A cysteine on a helix, with leucines and histidines close by, marks this site on the 3-mercaptopyruvate sulfurtransferase of Mycoavidus cysteinexigens. The binder is a 64-residue minibinder with three helices. All structures and binding outcomes here are computed predictions, not measurements.

Target sequence: MDNLQTGTRLILDARAPERYAGEVEPLDPVAGHIPGARNRFFQTNLQPDGTFKSKEQLRTEFTALLEDWDPRDVIHHCGSGVSGCHNLLAMTHAGLDGSLLYPGSWSEWCADPTRPIAKGREPGKA

Starting binder: QSEEEEELERLALRLFDLLTEVFEENKDNDRYKRARETFEKAIKKFENGESPADVFSFLHEAFP

Co-folded model of the target and the binder:
Amino acid sequence: MDNLQTGTRLILDARAPERYAGEVEPLDPVAGHIPGARNRFFQTNLQPDGTFKSKEQLRTEFTALLEDWDPRDVIHHCGSGVSGCHNLLAMTHAGLDGSLLYPGSWSEWCADPTRPIAKGREPGKA
Amino acid sequence: QSEEEEELERLALRLFDLLTEVFEENKDNDRYKRARETFEKAIKKFENGESPADVFSFLHEAFP
Repeated sequence: MDNLQTGTRLILDARAPERYAGEVEPLDPVAGHIPGARNRFFQTNLQPDGTFKSKEQLRTEFTALLEDWDPRDVIHHCGSGVSGCHNLLAMTHAGLDGSLLYPGSWSEWCADPTRPIAKGREPGKA
Repeated sequence: QSEEEEELERLALRLFDLLTEVFEENKDNDRYKRARETFEKAIKKFENGESPADVFSFLHEAFP
């Protein structure tokens, strides 16, 4: 899958904001995020008691995050693929079907020193 | 209440399917060892009749 072609997909990063921004990186040797990726920390999908937010609330939040992007053009990732599944499931629960997972995630991306990286709370240029 | 529990159960089963695929694709990667062990515990909790909400809470806390 050519899920990382420039300009054809929206990438959502399920990691905590400080890892996305490159402020903290406890697991991988390179800090930051995939350029153009938007941050959606997977714990934001939950109510305080650990259950999912309502379908309506999730839909509102993901629709705002996706803007005009079609859910079928969305690819989820995180550090190593596990938390990205959480965002994919939350979007599906909200009725926004068809998104994909990048299982290799940040760990695979940052292992190649020729790939671009971004830092800070902004997505950066894809 | 029971509709919400049925929905959460379906979501849990889908999450298990997705995670199984992730762990199969990464079976040789030691970084997944703790996550896999946590996932296996979550399956046992689900099979033992713990509520889907408790199983989701357990899984969410164990994700990196």

## Mutant 1: L15->E + L18->F

Two leucines in binder helix 1 change. Neither has assignable contacts, because the starting design cannot be placed reliably on the target. The mutant is predicted to bind more weakly than the start. Its placement is also uncertain, so contacts offer no explanation.

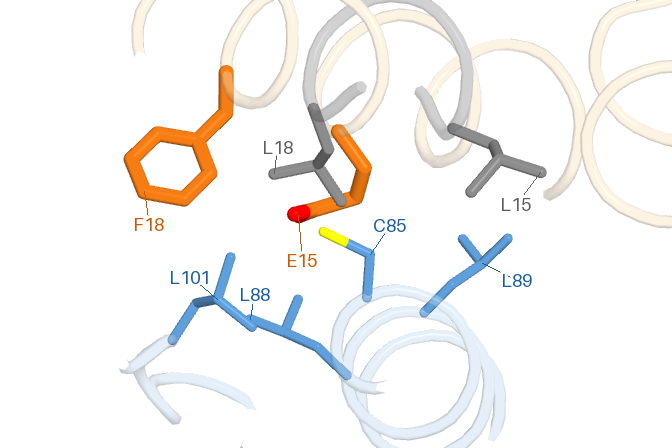
L15->E + L18->F near target C85, L88, L89 and L101, with old side chains gray, new ones orange and target residues blue. In every panel, a dashed line is a polar contact in that particular model; a bond that most other predictions lack is treated as absent in the text.

## Mutant 2: S57->D

S57 in binder helix 3, with no known partner, becomes aspartate. Predicted binding is about the same, and the start remains the running best. The aspartate only grazes target G50.

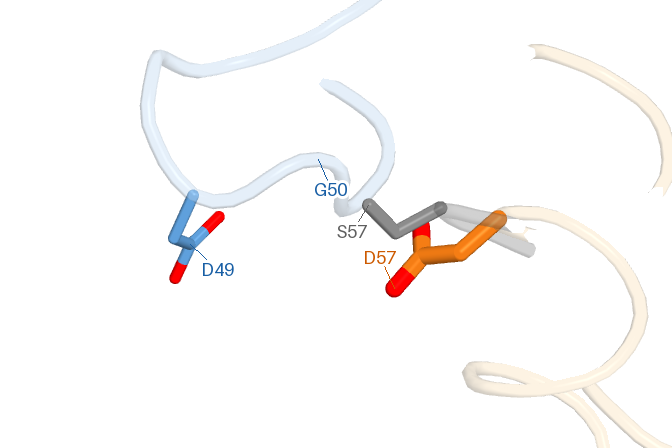
S57->D beside target D49 and G50.

## Mutant 3: L15->Q + F56->Y

Binder L15 in helix 1 and F56 in helix 3, both without defined contacts, gain polar groups. The pair is predicted to bind more weakly. No dependable binding mode emerges to show why.

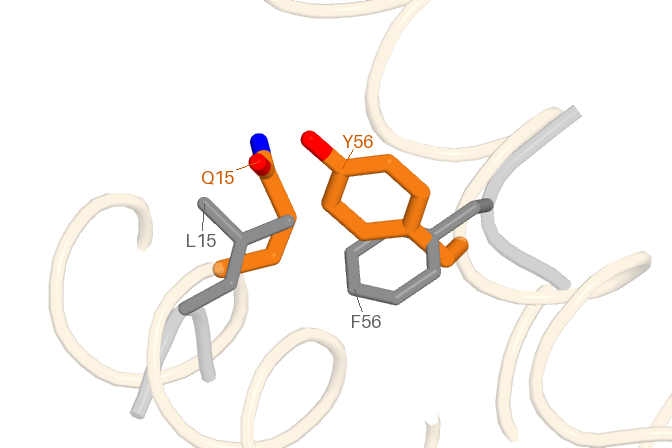
L15->Q + F56->Y, with the old binder overlaid on the new pose and no target residue near enough to draw.

## Mutant 4: L8->Q

L8, early in binder helix 1 and without an established partner, becomes glutamine. This mutant is predicted to bind far more tightly and becomes the running best, so Q8 is carried forward. The glutamine lies against target T51 and F52 and hydrogen-bonds to the F52 backbone. A leucine side chain cannot make that bond, which probably helps fix the helix in one position.

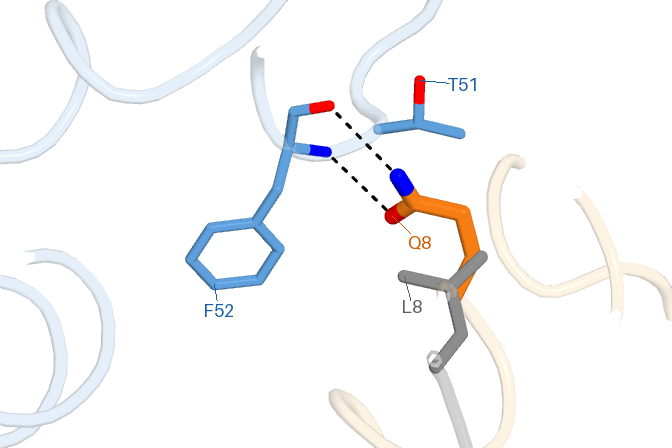
L8->Q beside target T51 and F52.

## Mutant 5: F63->N

F63, in the binder's C-terminal loop, rests against target F42, V82, S83 and H86. With asparagine there, the design is predicted to bind far more weakly. N63 only skims target S80 and V82, and the binder shifts. A small polar amide seems unable to cover this largely nonpolar patch.

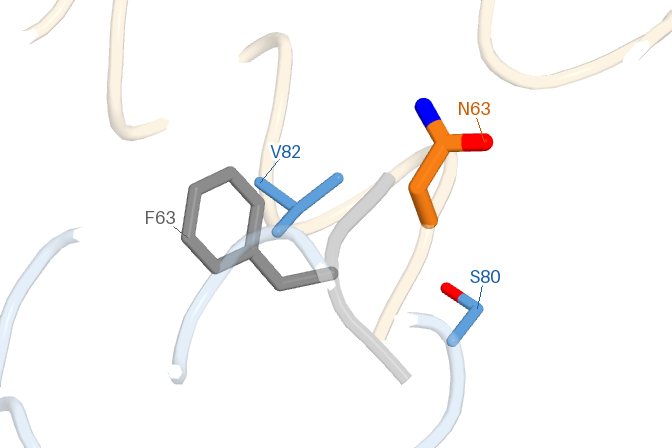
F63->N near target S80 and V82, with the old binder overlaid on the new pose.

## Mutant 6: L18->Y + A53->T

Binder L18 nestles among target C85, L88 and L89, while A53 in helix 3 brushes target D49 and T51. The mutant is predicted to bind much more weakly. Y18 keeps both leucines but loses C85, and T53 has no lasting contact. The ring may fit poorly, though the two effects cannot be separated.

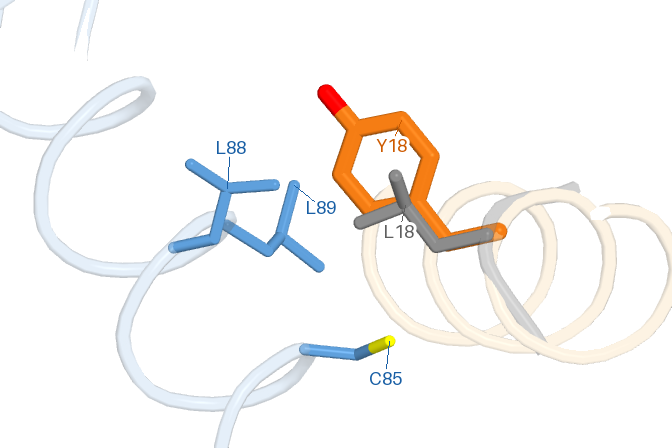
L18->Y among target C85, L88 and L89.

## Mutant 7: L19->I

L19 in binder helix 1 touches target V82 and C85. The isoleucine version is predicted to bind more weakly. I19 keeps both partners, so its own contacts do not explain the drop. Salt bridges from binder E7 to target K55 and binder R31 to target D28 disappear, perhaps because branching nearer the backbone nudges the helix.

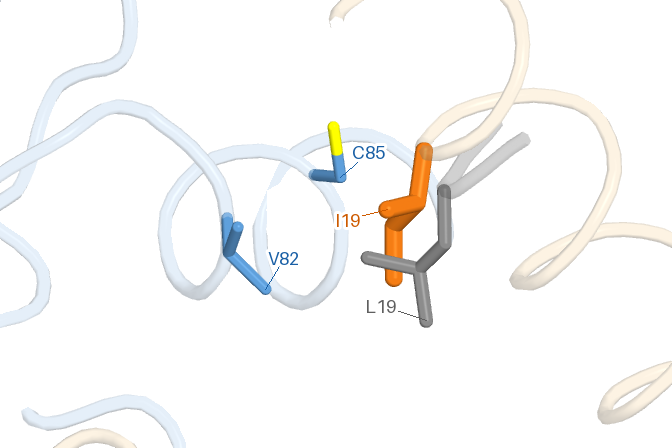
L19->I beside target V82 and C85.

## Mutant 8: L18->F

Binder L18, which contacts target C85, L88 and L89, becomes phenylalanine. This single mutant is predicted to bind far more weakly. Like tyrosine, F18 retains the leucines and gives up C85. That suggests a flat ring is the wrong shape here, even without a hydroxyl.

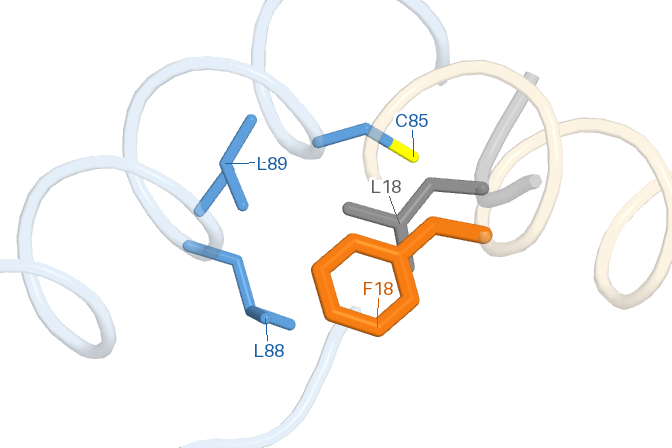
L18->F among target C85, L88 and L89.

## Mutant 9: E7->D + L18->G

Both mutations shorten side chains in binder helix 1. E7 forms a salt bridge with target K55 and leans on H93, while binder L18 covers target C85, L88 and L89. Together they yield a design predicted to bind much more weakly. D7 has no stable partner, and G18 hardly reaches C85. Lost reach, lost nonpolar surface and glycine's flexibility could all contribute.

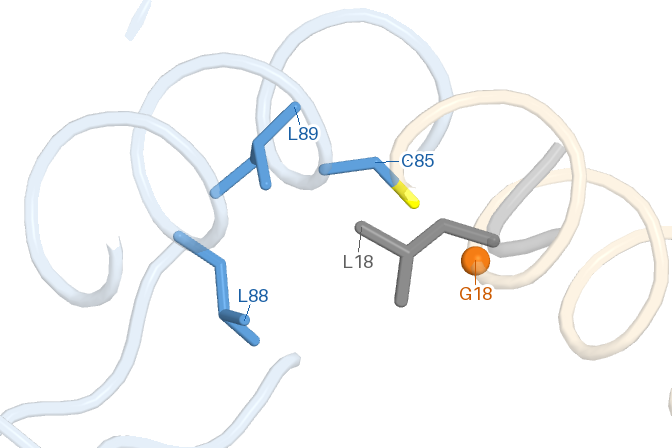
L18->G facing target C85, L88 and L89.

## Mutant 10: L11->I + F23->E

In binder helix 1, L11 contacts target F52, L89 and H93, and F23 contacts target V82. The double mutant is predicted to bind far more weakly. I11 loses L89, and E23 makes no persistent contact. Altered branching or a new charge near nonpolar surface could be responsible.

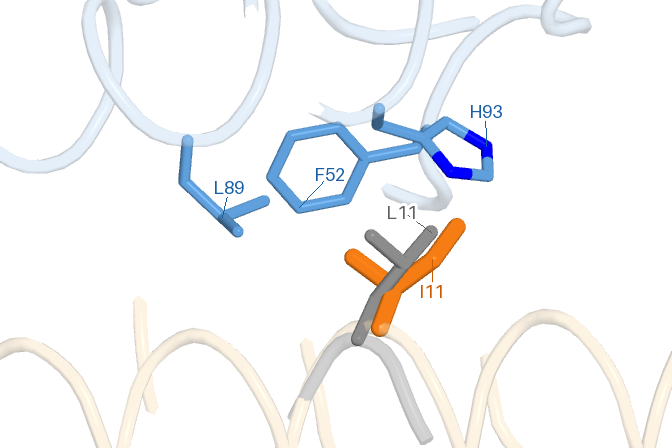
L11->I among target F52, L89 and H93.

## Mutant 11: F63->M

Methionine replaces the binder ring that spans target F42, V82, S83 and H86. The result is predicted to bind much more weakly. M63 holds F42 and V82 but misses the other two. Hydrophobicity alone appears insufficient, and the ring's broad, rigid face probably matters.

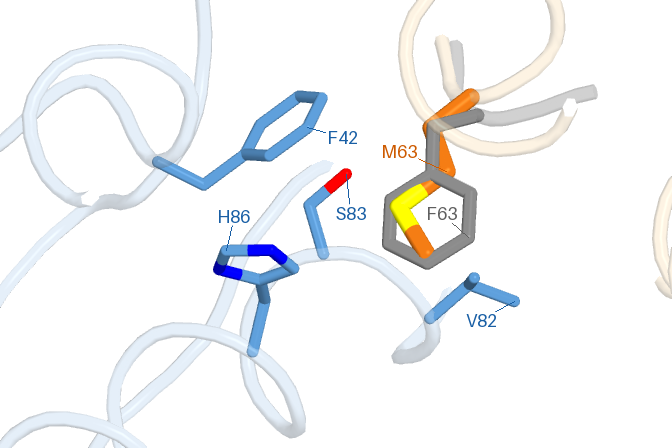
F63->M near target F42, V82, S83 and H86.

## Mutant 12: L18->W

Tryptophan takes the place of binder L18 against target C85, L88 and L89. This design is predicted to bind far more weakly. W18 trades C85 for target T92, the binder moves, and its L15 leaves target H86. All three aromatics tried on this running best lose C85, which points to a space too tight for rings.

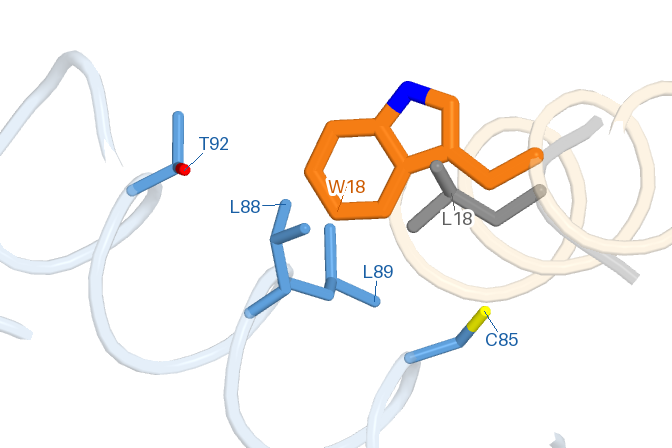
L18->W near target C85, L88, L89 and T92.

## Mutant 13: H60->Q + F63->L

H60 in binder helix 3 touches target F42, L46 and H86, hydrogen-bonding to the last. Binder F63 covers target F42, V82, S83 and H86. With both replaced, the binder is predicted to bind much more weakly. Q60 retains only L46, and L63 only F42 and V82. Leucine's losses mirror methionine's, so position 63 may account for much of the drop, though it is not isolated here.

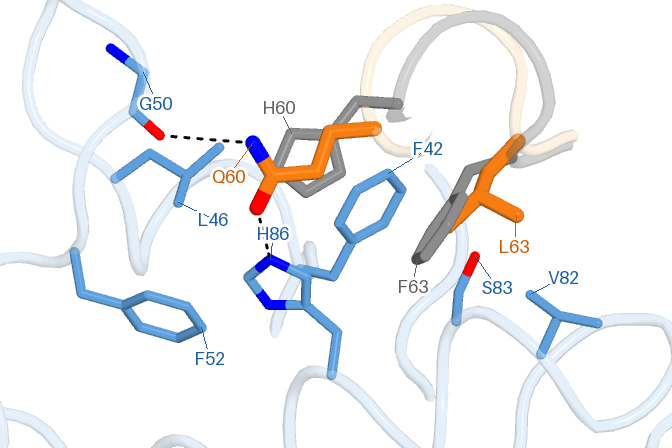
H60->Q + F63->L with target F42, L46, V82, S83 and H86.

## Mutant 14: F56->T

Binder F56 meets another aromatic ring, target F52. The threonine mutant is predicted to bind far more weakly. T56 gains a hydrogen bond to the backbone of target G50 but loses F52. The new bond apparently cannot repay the lost nonpolar contact.

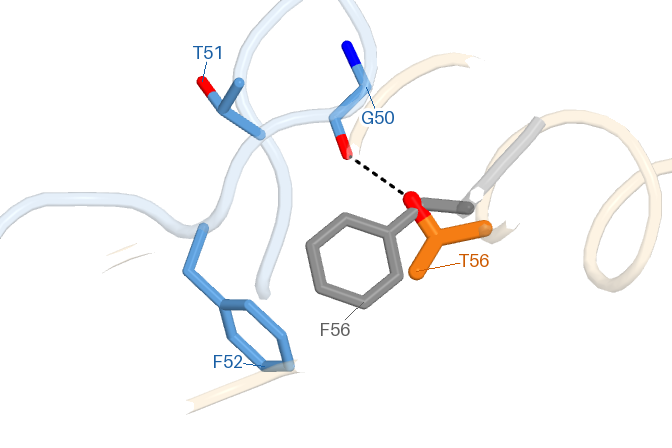
F56->T beside target G50, T51 and F52.

## Mutant 15: H60->Y

Binder H60, lying against target F42, L46 and H86, becomes the larger tyrosine. The design is predicted to bind more weakly. Y60 keeps all three partners and the hydrogen bond to H86, but binder L18 loses target L88 and L89. The extra bulk may lever helix 1 away from the target.

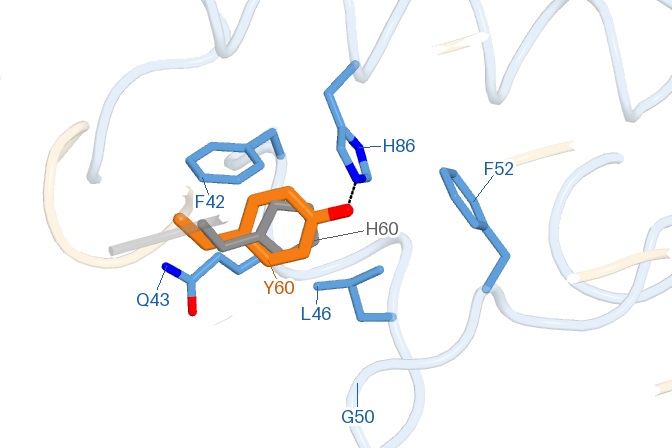
H60->Y with target F42, Q43, L46 and H86.

## Mutant 16: L11->E

Glutamate replaces binder L11 amid target F52, L89 and H93. The mutant is predicted to bind much more weakly, and it can no longer be placed with confidence. Burying a charge in this mostly nonpolar pocket is a likely cost.

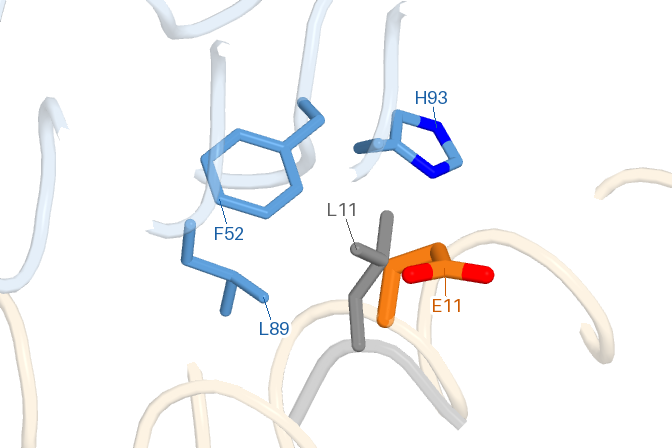
L11->E near target F52, L89 and H93.

## Mutant 17: L11->S

The same binder leucine, between target F52, L89 and H93, becomes serine. This version too is predicted to bind far more weakly and lacks a reliable binding mode. Since serine is neutral, losing the leucine's nonpolar bulk seems enough to unsettle the interface.

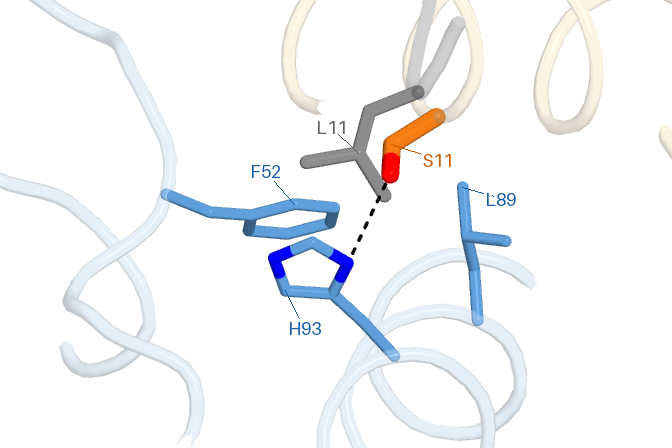
L11->S near target F52, L89 and H93.

## Mutant 18: R14->V + Y32->L

R14 in binder helix 1 touches target L89. Y32 in binder helix 2 contacts target S80 and V82 and hydrogen-bonds to the S80 backbone. Predicted binding is essentially unchanged, and neither mutation is kept. V14 still meets L89, while L32 touches S80 without the bond. Both positions appear tolerant, unless their effects cancel.

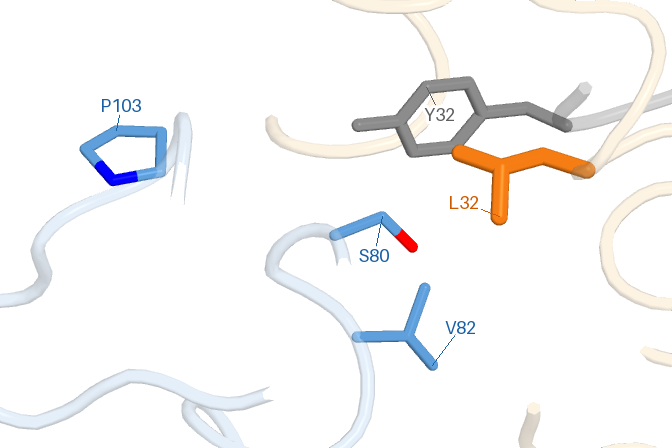
Y32->L near target S80, V82 and P103.

## Mutant 19: E40->R + H60->A

E40 in binder helix 2 has no regular target partner, whereas binder H60 contacts target F42, L46 and H86. This mutant is predicted to bind more tightly and becomes the running best. R40 also stays off the target. A60 touches target Q43 and hydrogen-bonds to it through its own backbone. Binder V22, A53 and F56 gain target C85, G50 and L46 respectively, although some contacts go, including binder F23 with target V82. A smaller residue at 60 may let the helices settle differently, but a charge effect from R40 cannot be excluded.

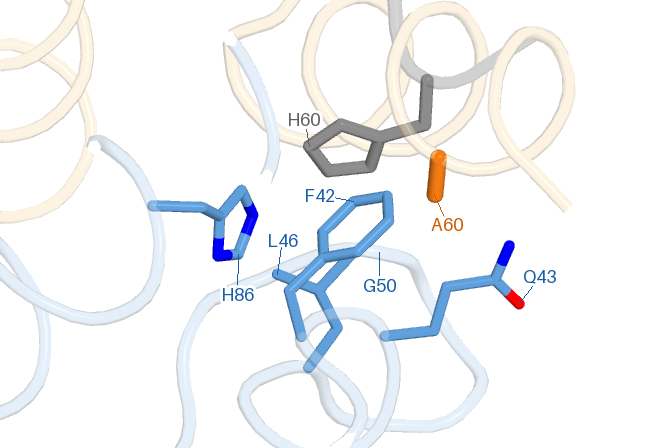
H60->A with target F42, Q43, L46, G50 and H86.

## What the predictions favor

The best design overall is mutant 19, carrying L8->Q + E40->R + H60->A. It is predicted to bind far more tightly than the start, with a confidently modelled interface.

Final binder: QSEEEEEQERLALRLFDLLTEVFEENKDNDRYKRARETFRKAIKKFENGESPADVFSFLAEAFP

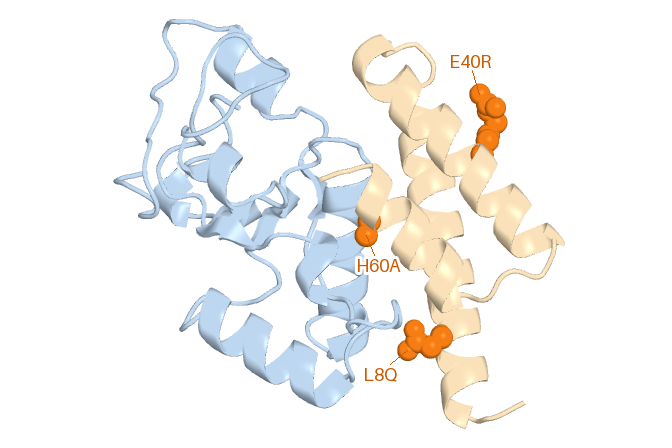
The final complex, with the target pale blue, the binder pale orange and side chains that differ from the start as orange spheres.

The predictions favor a stripe of leucines on binder helix 1. L11 fills the pocket formed by target F52, L89 and H93, while binder L15, L18 and L19 surround target C85. At one end of the stripe, binder Q8 supplies a polar anchor to the target F52 backbone.

Phenylalanine is favored at binder 56, against target L46 and F52, and at binder 63, against target F42 and V82. Alanine suits binder 60, although it is tested only alongside R40. Binder positions 14 and 32 seem to allow more freedom.

The changes to avoid in the binder are polar residues at 11, aromatic rings at 18, isoleucine at 19, tyrosine at 60, and loss of the ring at 56 or 63. In these models the target asks for nonpolar side chains of the right shape, and a hydrophobic substitute of similar size can still weaken predicted binding.